# Computational lab notebook: a minibinder against a phage tail assembly protein

The target is a phage tail assembly protein from Acinetobacter.

Target sequence: MNAKTKEISLTQGFTRGELKITTITLQRPNTGHCRGLNLKDVLSFEINALAVLLPRITQPSMTSQDVYELELMDTLKIAEAITGFLENTESSPSV

Starting binder, the first baseline: SPMTLYKDAVDAYFYYVENATTAEAFKRLLRILQSAIRAIEKAIREDPRLTEKDKEEARVLVRILKIRERMTIKKIRRLEAQ

Every structure and every effect on binding described here is computed, inferred from modelled complexes and how favorable their interfaces look; nothing has been measured.

## Aspartate 11 to serine

The first variant carries one mutation, aspartate 11 to serine, in helix 1 of the binder. It is expected to leave affinity about where it was. In the baseline, Asp11 forms a salt bridge with the target's Lys40. Ser11 has no charge to offer that lysine and makes no steady contact with the target. Elsewhere, the side chain of the binder's Arg68 picks up a hydrogen bond to the backbone of the target's Leu43, which may help offset the lost ion pair. The baseline keeps Asp11.

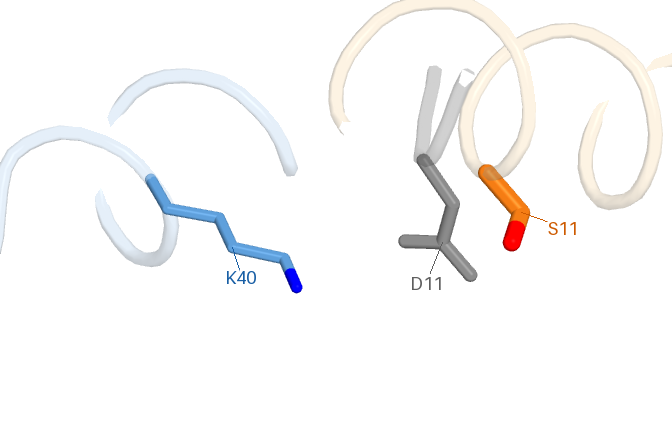
Aspartate 11 to serine, with the old side chain in gray, the new one in orange and the target's Lys40 in blue. In every panel, a dashed line is a polar contact in that particular model; the text counts only contacts that most of the models share.

## Methionine 3 to phenylalanine, with arginine 78 to glutamate

Two mutations come together here: methionine 3 to phenylalanine near the start of helix 1, and arginine 78 to glutamate near the end of helix 3. The pair is expected to reduce affinity. Met3 packs against the target's Phe45 in the baseline, whereas Phe3, though also hydrophobic, finds no steady contact. Arg78 has no steady partner to lose, and Glu78 only grazes Ser91 and Ser92 of the target. The missing Phe45 contact is a plausible reason for the decline, but the effect of the charge reversal cannot be separated from it. The baseline is unchanged.

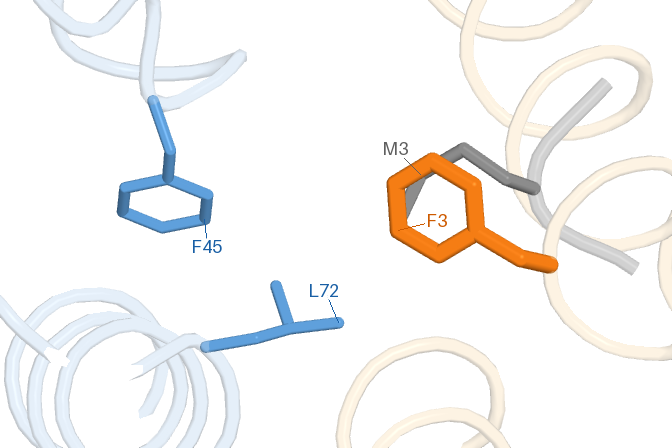
Methionine 3 to phenylalanine, shown with the target's Phe45 and Leu72.

## Isoleucine 64 to leucine

This variant changes isoleucine 64 to leucine, in the middle of the binder's helix 3, and a large reduction in affinity is predicted. Ile64 packs on three target residues: Ala79, Glu80 and Thr83. Leu64 keeps only Glu80. The two side chains have the same size and the same greasy character, so the difference probably lies in shape: leucine branches farther from the backbone and seems to fit this spot less well. Ile64 stays in the baseline.

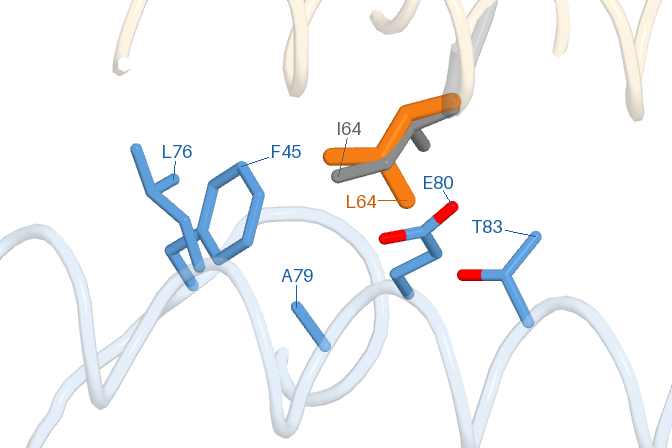
Isoleucine 64 to leucine, shown with the target's Phe45, Leu76, Ala79, Glu80 and Thr83.

## Isoleucine 67 to leucine

The same swap is now made three residues along helix 3: isoleucine 67 to leucine. Again the model expects a much weaker binder. The contacts at the site do not show why. Ile67 packs on the target's Thr83 and Glu87, and Leu67 holds both while adding Gly84. Further away the picture is mixed: Phe14 gains packing on Ser44 and Arg68 gains a hydrogen bond to the backbone of Leu43, while Tyr6 loses its packing on Phe45. That last loss may contribute, but it hardly accounts for so large a drop. The baseline retains Ile67.

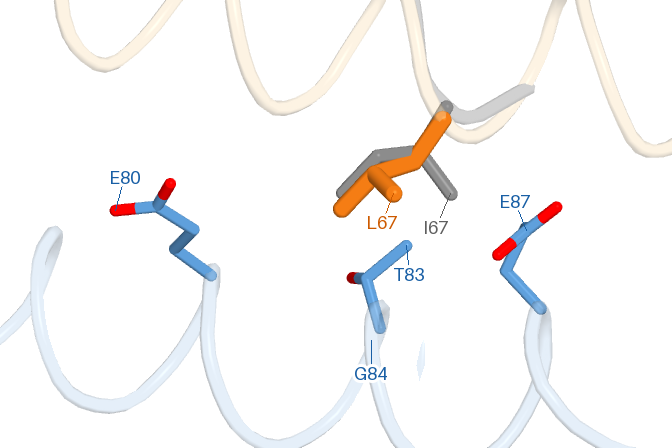
Isoleucine 67 to leucine, shown with the target's Glu80, Thr83, Gly84 and Glu87.

## Isoleucine 64 to tyrosine

Position 64 is revisited with a bigger change, isoleucine to tyrosine. This too is expected to reduce affinity greatly, and the model can no longer place the binder on the target with confidence. There are therefore no reliable new contacts to compare with the old packing on Ala79, Glu80 and Thr83. Tyrosine is much bulkier than isoleucine and carries a polar hydroxyl, so a likely explanation is that it does not fit where the smaller side chain sits. The baseline stands.

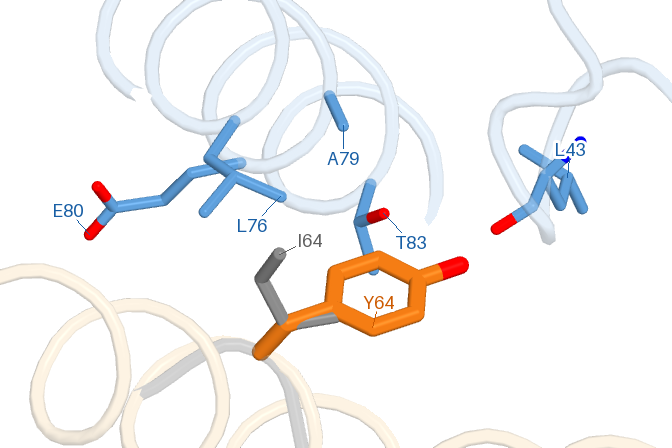
Isoleucine 64 to tyrosine, laid onto the earlier design's pose, with the target's Leu43, Leu76, Ala79, Glu80 and Thr83.

## Threonine 4 to serine, with isoleucine 67 to lysine

Threonine 4 to serine, in helix 1, is paired with isoleucine 67 to lysine, in helix 3. Together they are predicted to cost a great deal of affinity, and once more the binding pose is uncertain. Thr4 makes no steady contact with the target beforehand, while Ile67 packs on Thr83 and Glu87. Lysine gives up a compact hydrophobic side chain for a long charged one, which could disturb that packing, yet its positive charge could also suit Glu87. With two mutations and no dependable pose, the cause stays open. Neither mutation is carried forward.

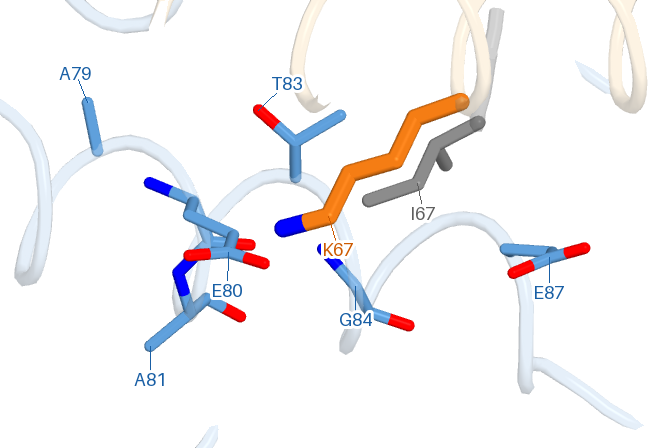
Isoleucine 67 to lysine, laid onto the earlier design's pose, with the target's Glu80, Ala81, Thr83, Gly84 and Glu87 among the residues drawn.

## Isoleucine 64 to valine

Here isoleucine 64 becomes valine, the most conservative trim available. Even so, affinity is expected to fall sharply. Val64 still packs on the target's Glu80 and Thr83 but no longer reaches Ala79, which fits its being one carbon shorter. Arg68 gains a hydrogen bond to the backbone of Leu43, evidently without making up the difference. The size of the predicted penalty is more than one lost contact readily explains. Ile64 remains.

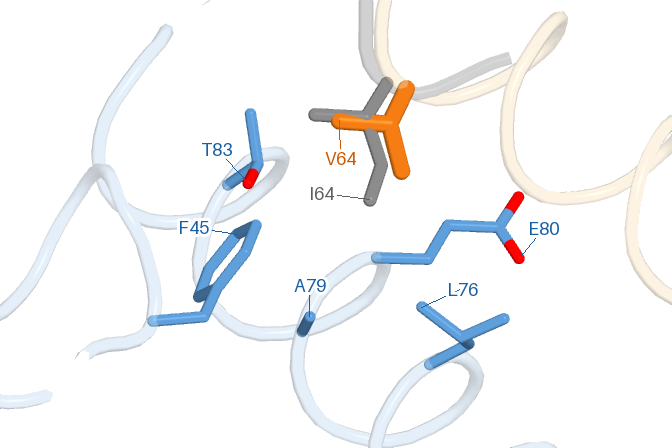
Isoleucine 64 to valine, shown with the target's Phe45, Leu76, Ala79, Glu80 and Thr83.

## Valine 60 to isoleucine, with lysine 74 to arginine

Both mutations lie in helix 3: valine 60 to isoleucine and lysine 74 to arginine. This pair is expected to enhance affinity, and it becomes the new baseline. Ile60 packs on the same target residues as Val60, Met73 and Leu76, with slightly more hydrophobic surface. Lys74 merely brushes Glu87, whereas Arg74 packs on it and forms a salt bridge. Around them, Phe14 adds packing on Ser44, Glu56 adds packing on Met73, and Arg68 bonds to the backbone of Leu43, while Tyr6 lets go of Phe45. A better-engaged positive charge beside Glu87 is a reasonable explanation, but the two mutations are not tested apart.

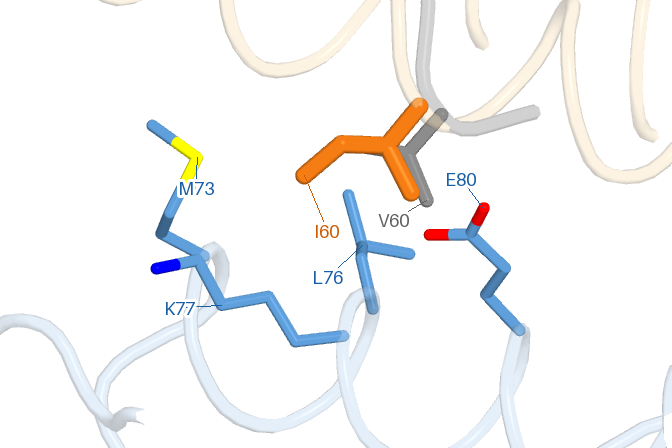
Valine 60 to isoleucine, shown with the target's Met73, Leu76, Lys77 and Glu80.

## Isoleucine 67 to leucine, on the updated baseline

The mutation isoleucine 67 to leucine is repeated now that Ile60 and Arg74 are in place. It is again expected to reduce affinity, though less severely than before. Leu67 packs on Thr83 and Glu87 just as Ile67 does, and Arg74 gains a hydrogen bond to the backbone of Glu87. The visible cost is next door, where Ile64 loses its packing on Thr83. Leucine's different shape may disturb its neighbor, although the contacts offer only a partial account. The baseline keeps Ile67.

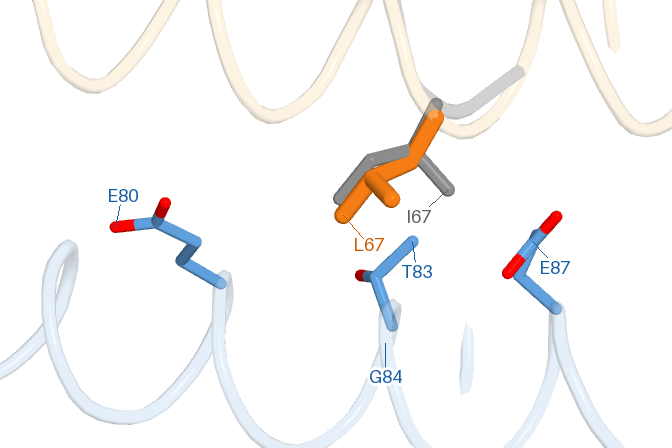
Isoleucine 67 to leucine on the updated baseline, shown with the target's Glu80, Thr83, Gly84 and Glu87.

## Aspartate 11 to serine, on the updated baseline

Aspartate 11 to serine also returns, and the model sees no clear change in affinity. In this baseline Asp11 has no steady contact with the target, and neither does Ser11. With nothing lost or gained at the interface, a neutral result is unsurprising. Asp11 stays.

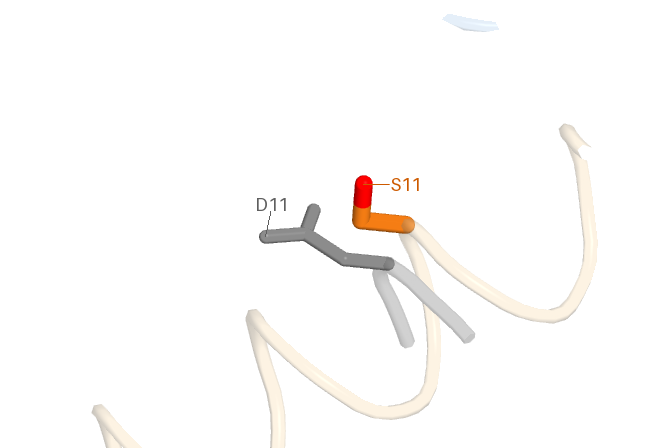
Aspartate 11 to serine on the updated baseline, with no target residue close enough to be drawn.

## Phenylalanine 14 to alanine, with arginine 63 to glutamine

This variant combines phenylalanine 14 to alanine in helix 1 with arginine 63 to glutamine in helix 3. A steep loss of affinity is predicted. Phe14 packs on the target's Lys40, Leu43 and Ser44; the tiny Ala14 keeps only Lys40. Arg63 packs on Glu80 and pairs with its charge, whereas the neutral Gln63 hardly meets it. New packing of Ile60 on Glu80, and a hydrogen bond from Arg74 to the backbone of Glu87, do not compensate. Lost hydrophobic surface and a lost salt bridge both point the same way, but their shares cannot be told apart. The baseline is kept.

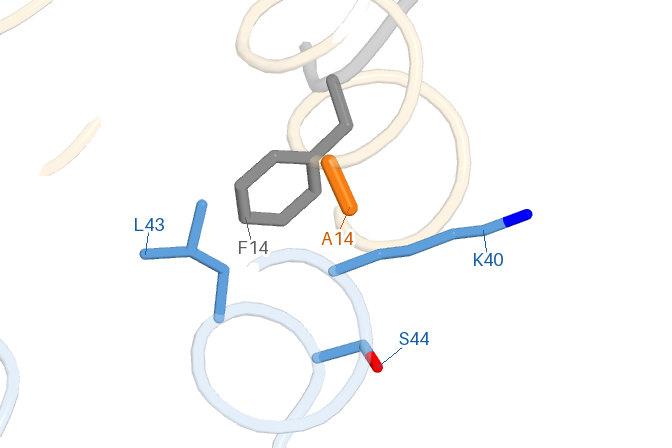
Phenylalanine 14 to alanine, shown with the target's Lys40, Leu43 and Ser44.

## Arginine 68 to leucine

A single mutation in helix 3, arginine 68 to leucine, is expected to enhance affinity and is carried into a new baseline. On paper the site itself loses contacts: Arg68 packs on Thr83 and hydrogen-bonds to the backbone of Leu43, while Leu68 makes only slight contact with either residue. The gains are in helix 1. Met3 and Tyr6 both pack on Phe45, and Tyr6 now bonds to the backbone of Leu43, though Phe14 gives up Ser44. One inference is that a shorter, uncharged side chain suits the surroundings of Leu43 better and leaves helix 1 free to settle against the target.

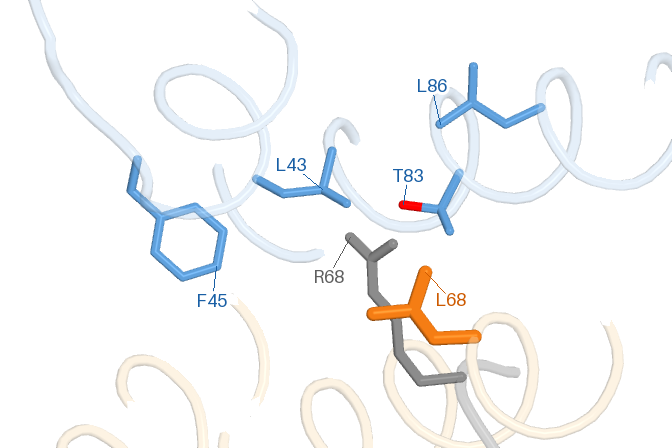
Arginine 68 to leucine, shown with the target's Leu43, Phe45, Thr83 and Leu86.

## Glutamate 57 to methionine, with isoleucine 67 to lysine

Glutamate 57 to methionine joins isoleucine 67 to lysine, both in helix 3. Predicted affinity is essentially unchanged. Met57 preserves Glu57's packing on the target's Leu72, Met73 and Leu76 and removes a negative charge that sits close to the like-charged Glu71. Lys67 packs on Thr83 and Glu87 as Ile67 does, and adds Gly84. Relief of the repulsion at position 57 may be balancing a cost at 67, but the pair does not settle that. The baseline remains as it was.

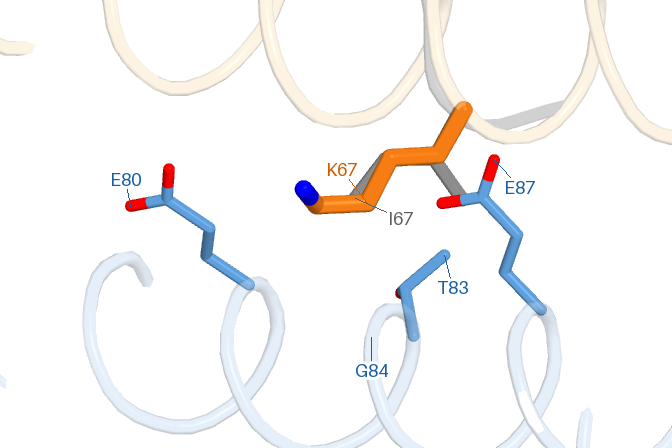
Isoleucine 67 to lysine, shown with the target's Glu80, Thr83, Gly84 and Glu87.

## Arginine 74 to glutamine

Arginine 74, introduced earlier, is changed to glutamine, and affinity is expected to hold steady. In the current baseline Arg74 no longer pairs with Glu87; it only skims the target's Ser91. Gln74 makes no steady contact at all. Removing a charge that has no firm partner would be expected to matter little. Arg74 is retained.

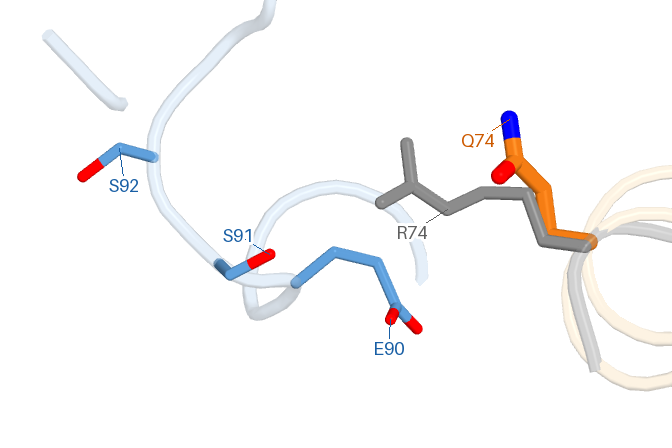
Arginine 74 to glutamine, shown with the target's Glu90, Ser91 and Ser92.

## Phenylalanine 14 to tryptophan, with methionine 71 to serine

Phenylalanine 14 to tryptophan, in helix 1, is tested alongside methionine 71 to serine, in helix 3. The combination is expected to reduce affinity. Trp14 packs on Lys40 and Leu43 but drops Leu39, which Phe14 also touches. Ser71 trades Met71's packing on Leu86, Glu87 and Glu90 for a hydrogen bond to Glu90, and Arg74 gains a salt bridge with that same glutamate. The likeliest reading is that these polar gains do not repay the hydrophobic contact given up, though the blame cannot be divided between the two sites. Neither mutation is kept.

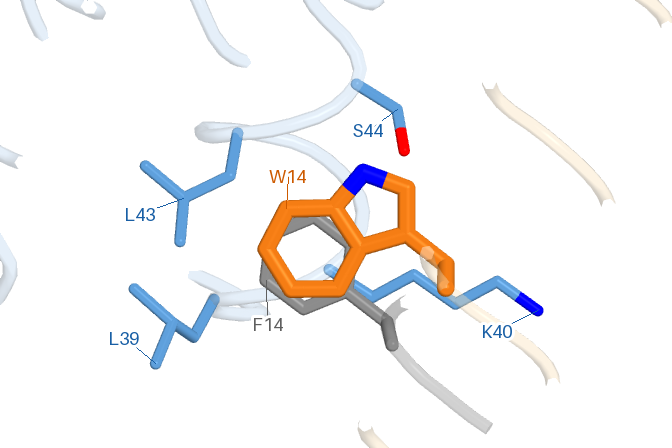
Phenylalanine 14 to tryptophan, shown with the target's Leu39, Lys40, Leu43 and Ser44.

## Lysine 53 to leucine, with glutamate 57 to glutamine

The last variant places lysine 53 to leucine and glutamate 57 to glutamine together near the start of helix 3. No real shift in affinity is predicted. Leu53 gives up Lys53's salt bridge with the target's Glu71 and makes only light contact with Met73. Gln57 still packs on Met73 and Leu76, loses Leu72, and no longer sets a negative charge near Glu71. A lost attraction and a relieved repulsion may roughly cancel. The baseline stands.

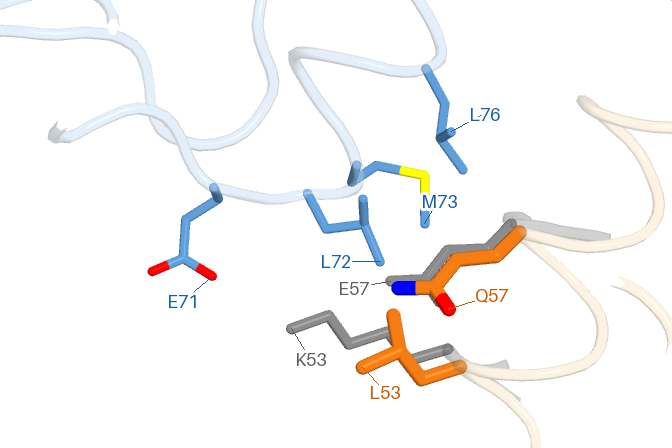
Lysine 53 to leucine and glutamate 57 to glutamine, shown with the target's Glu71, Leu72, Met73 and Leu76.

## The final design

The best design overall is the starting binder with valine 60 to isoleucine, lysine 74 to arginine and arginine 68 to leucine. It is predicted to bind far better than the start, in a confidently modelled pose.

Final binder sequence: SPMTLYKDAVDAYFYYVENATTAEAFKRLLRILQSAIRAIEKAIREDPRLTEKDKEEARILVRILKILERMTIRKIRRLEAQ

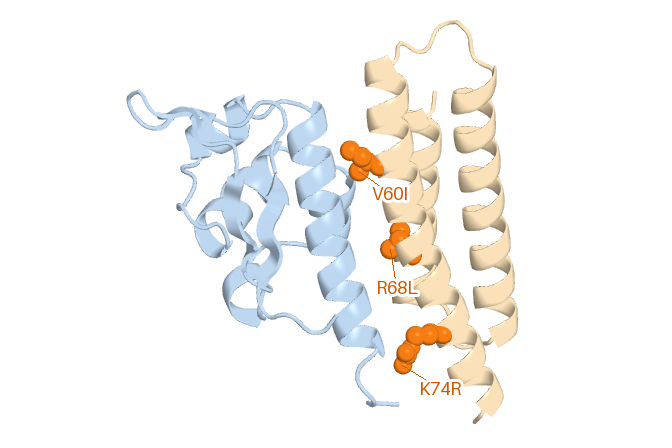
The whole final complex, with the target in pale blue, the binder in pale orange and the side chains that differ from the start as orange spheres.

## What this target wants from a binder

The predictions favor a hydrophobic stripe along helix 3, flanked by positive charge and supported by helix 1. Isoleucine 64 is the clearest requirement: leucine, valine and tyrosine all bring a large predicted loss, so both shape and size seem to matter where it meets Ala79, Glu80 and Thr83. Isoleucine is also preferred over leucine at 67. Lysine there is unresolved, since it appears only in pairs, one much worse and one neutral.

Isoleucine at 60, against Met73 and Leu76, arrives in a favorable pair with arginine 74. That arginine is itself dispensable once leucine occupies 68. Leucine 68 is the one improvement that a single mutation isolates.

In helix 1, a phenylalanine at 14 suits Lys40 and Leu43, and methionine 3 suits Phe45. The alternatives tried at both positions fare worse, but always alongside a second mutation. Position 11 tolerates serine.

The target's acidic residues call for basic partners: in the final model Arg63 pairs with Glu80, Arg70 with Glu87 and Arg78 with Glu90. Arg70 is never varied, and the other two change only in losing pairs, so this advice rests mainly on charge. Near Glu71, the salt bridge from Lys53 and the like charge of Glu57 can be removed together without a predicted penalty.

What to avoid, then, is reshaping isoleucine 64, swapping isoleucine 67 for leucine, and, more tentatively, shrinking phenylalanine 14 or giving up the positive charges that face the glutamates.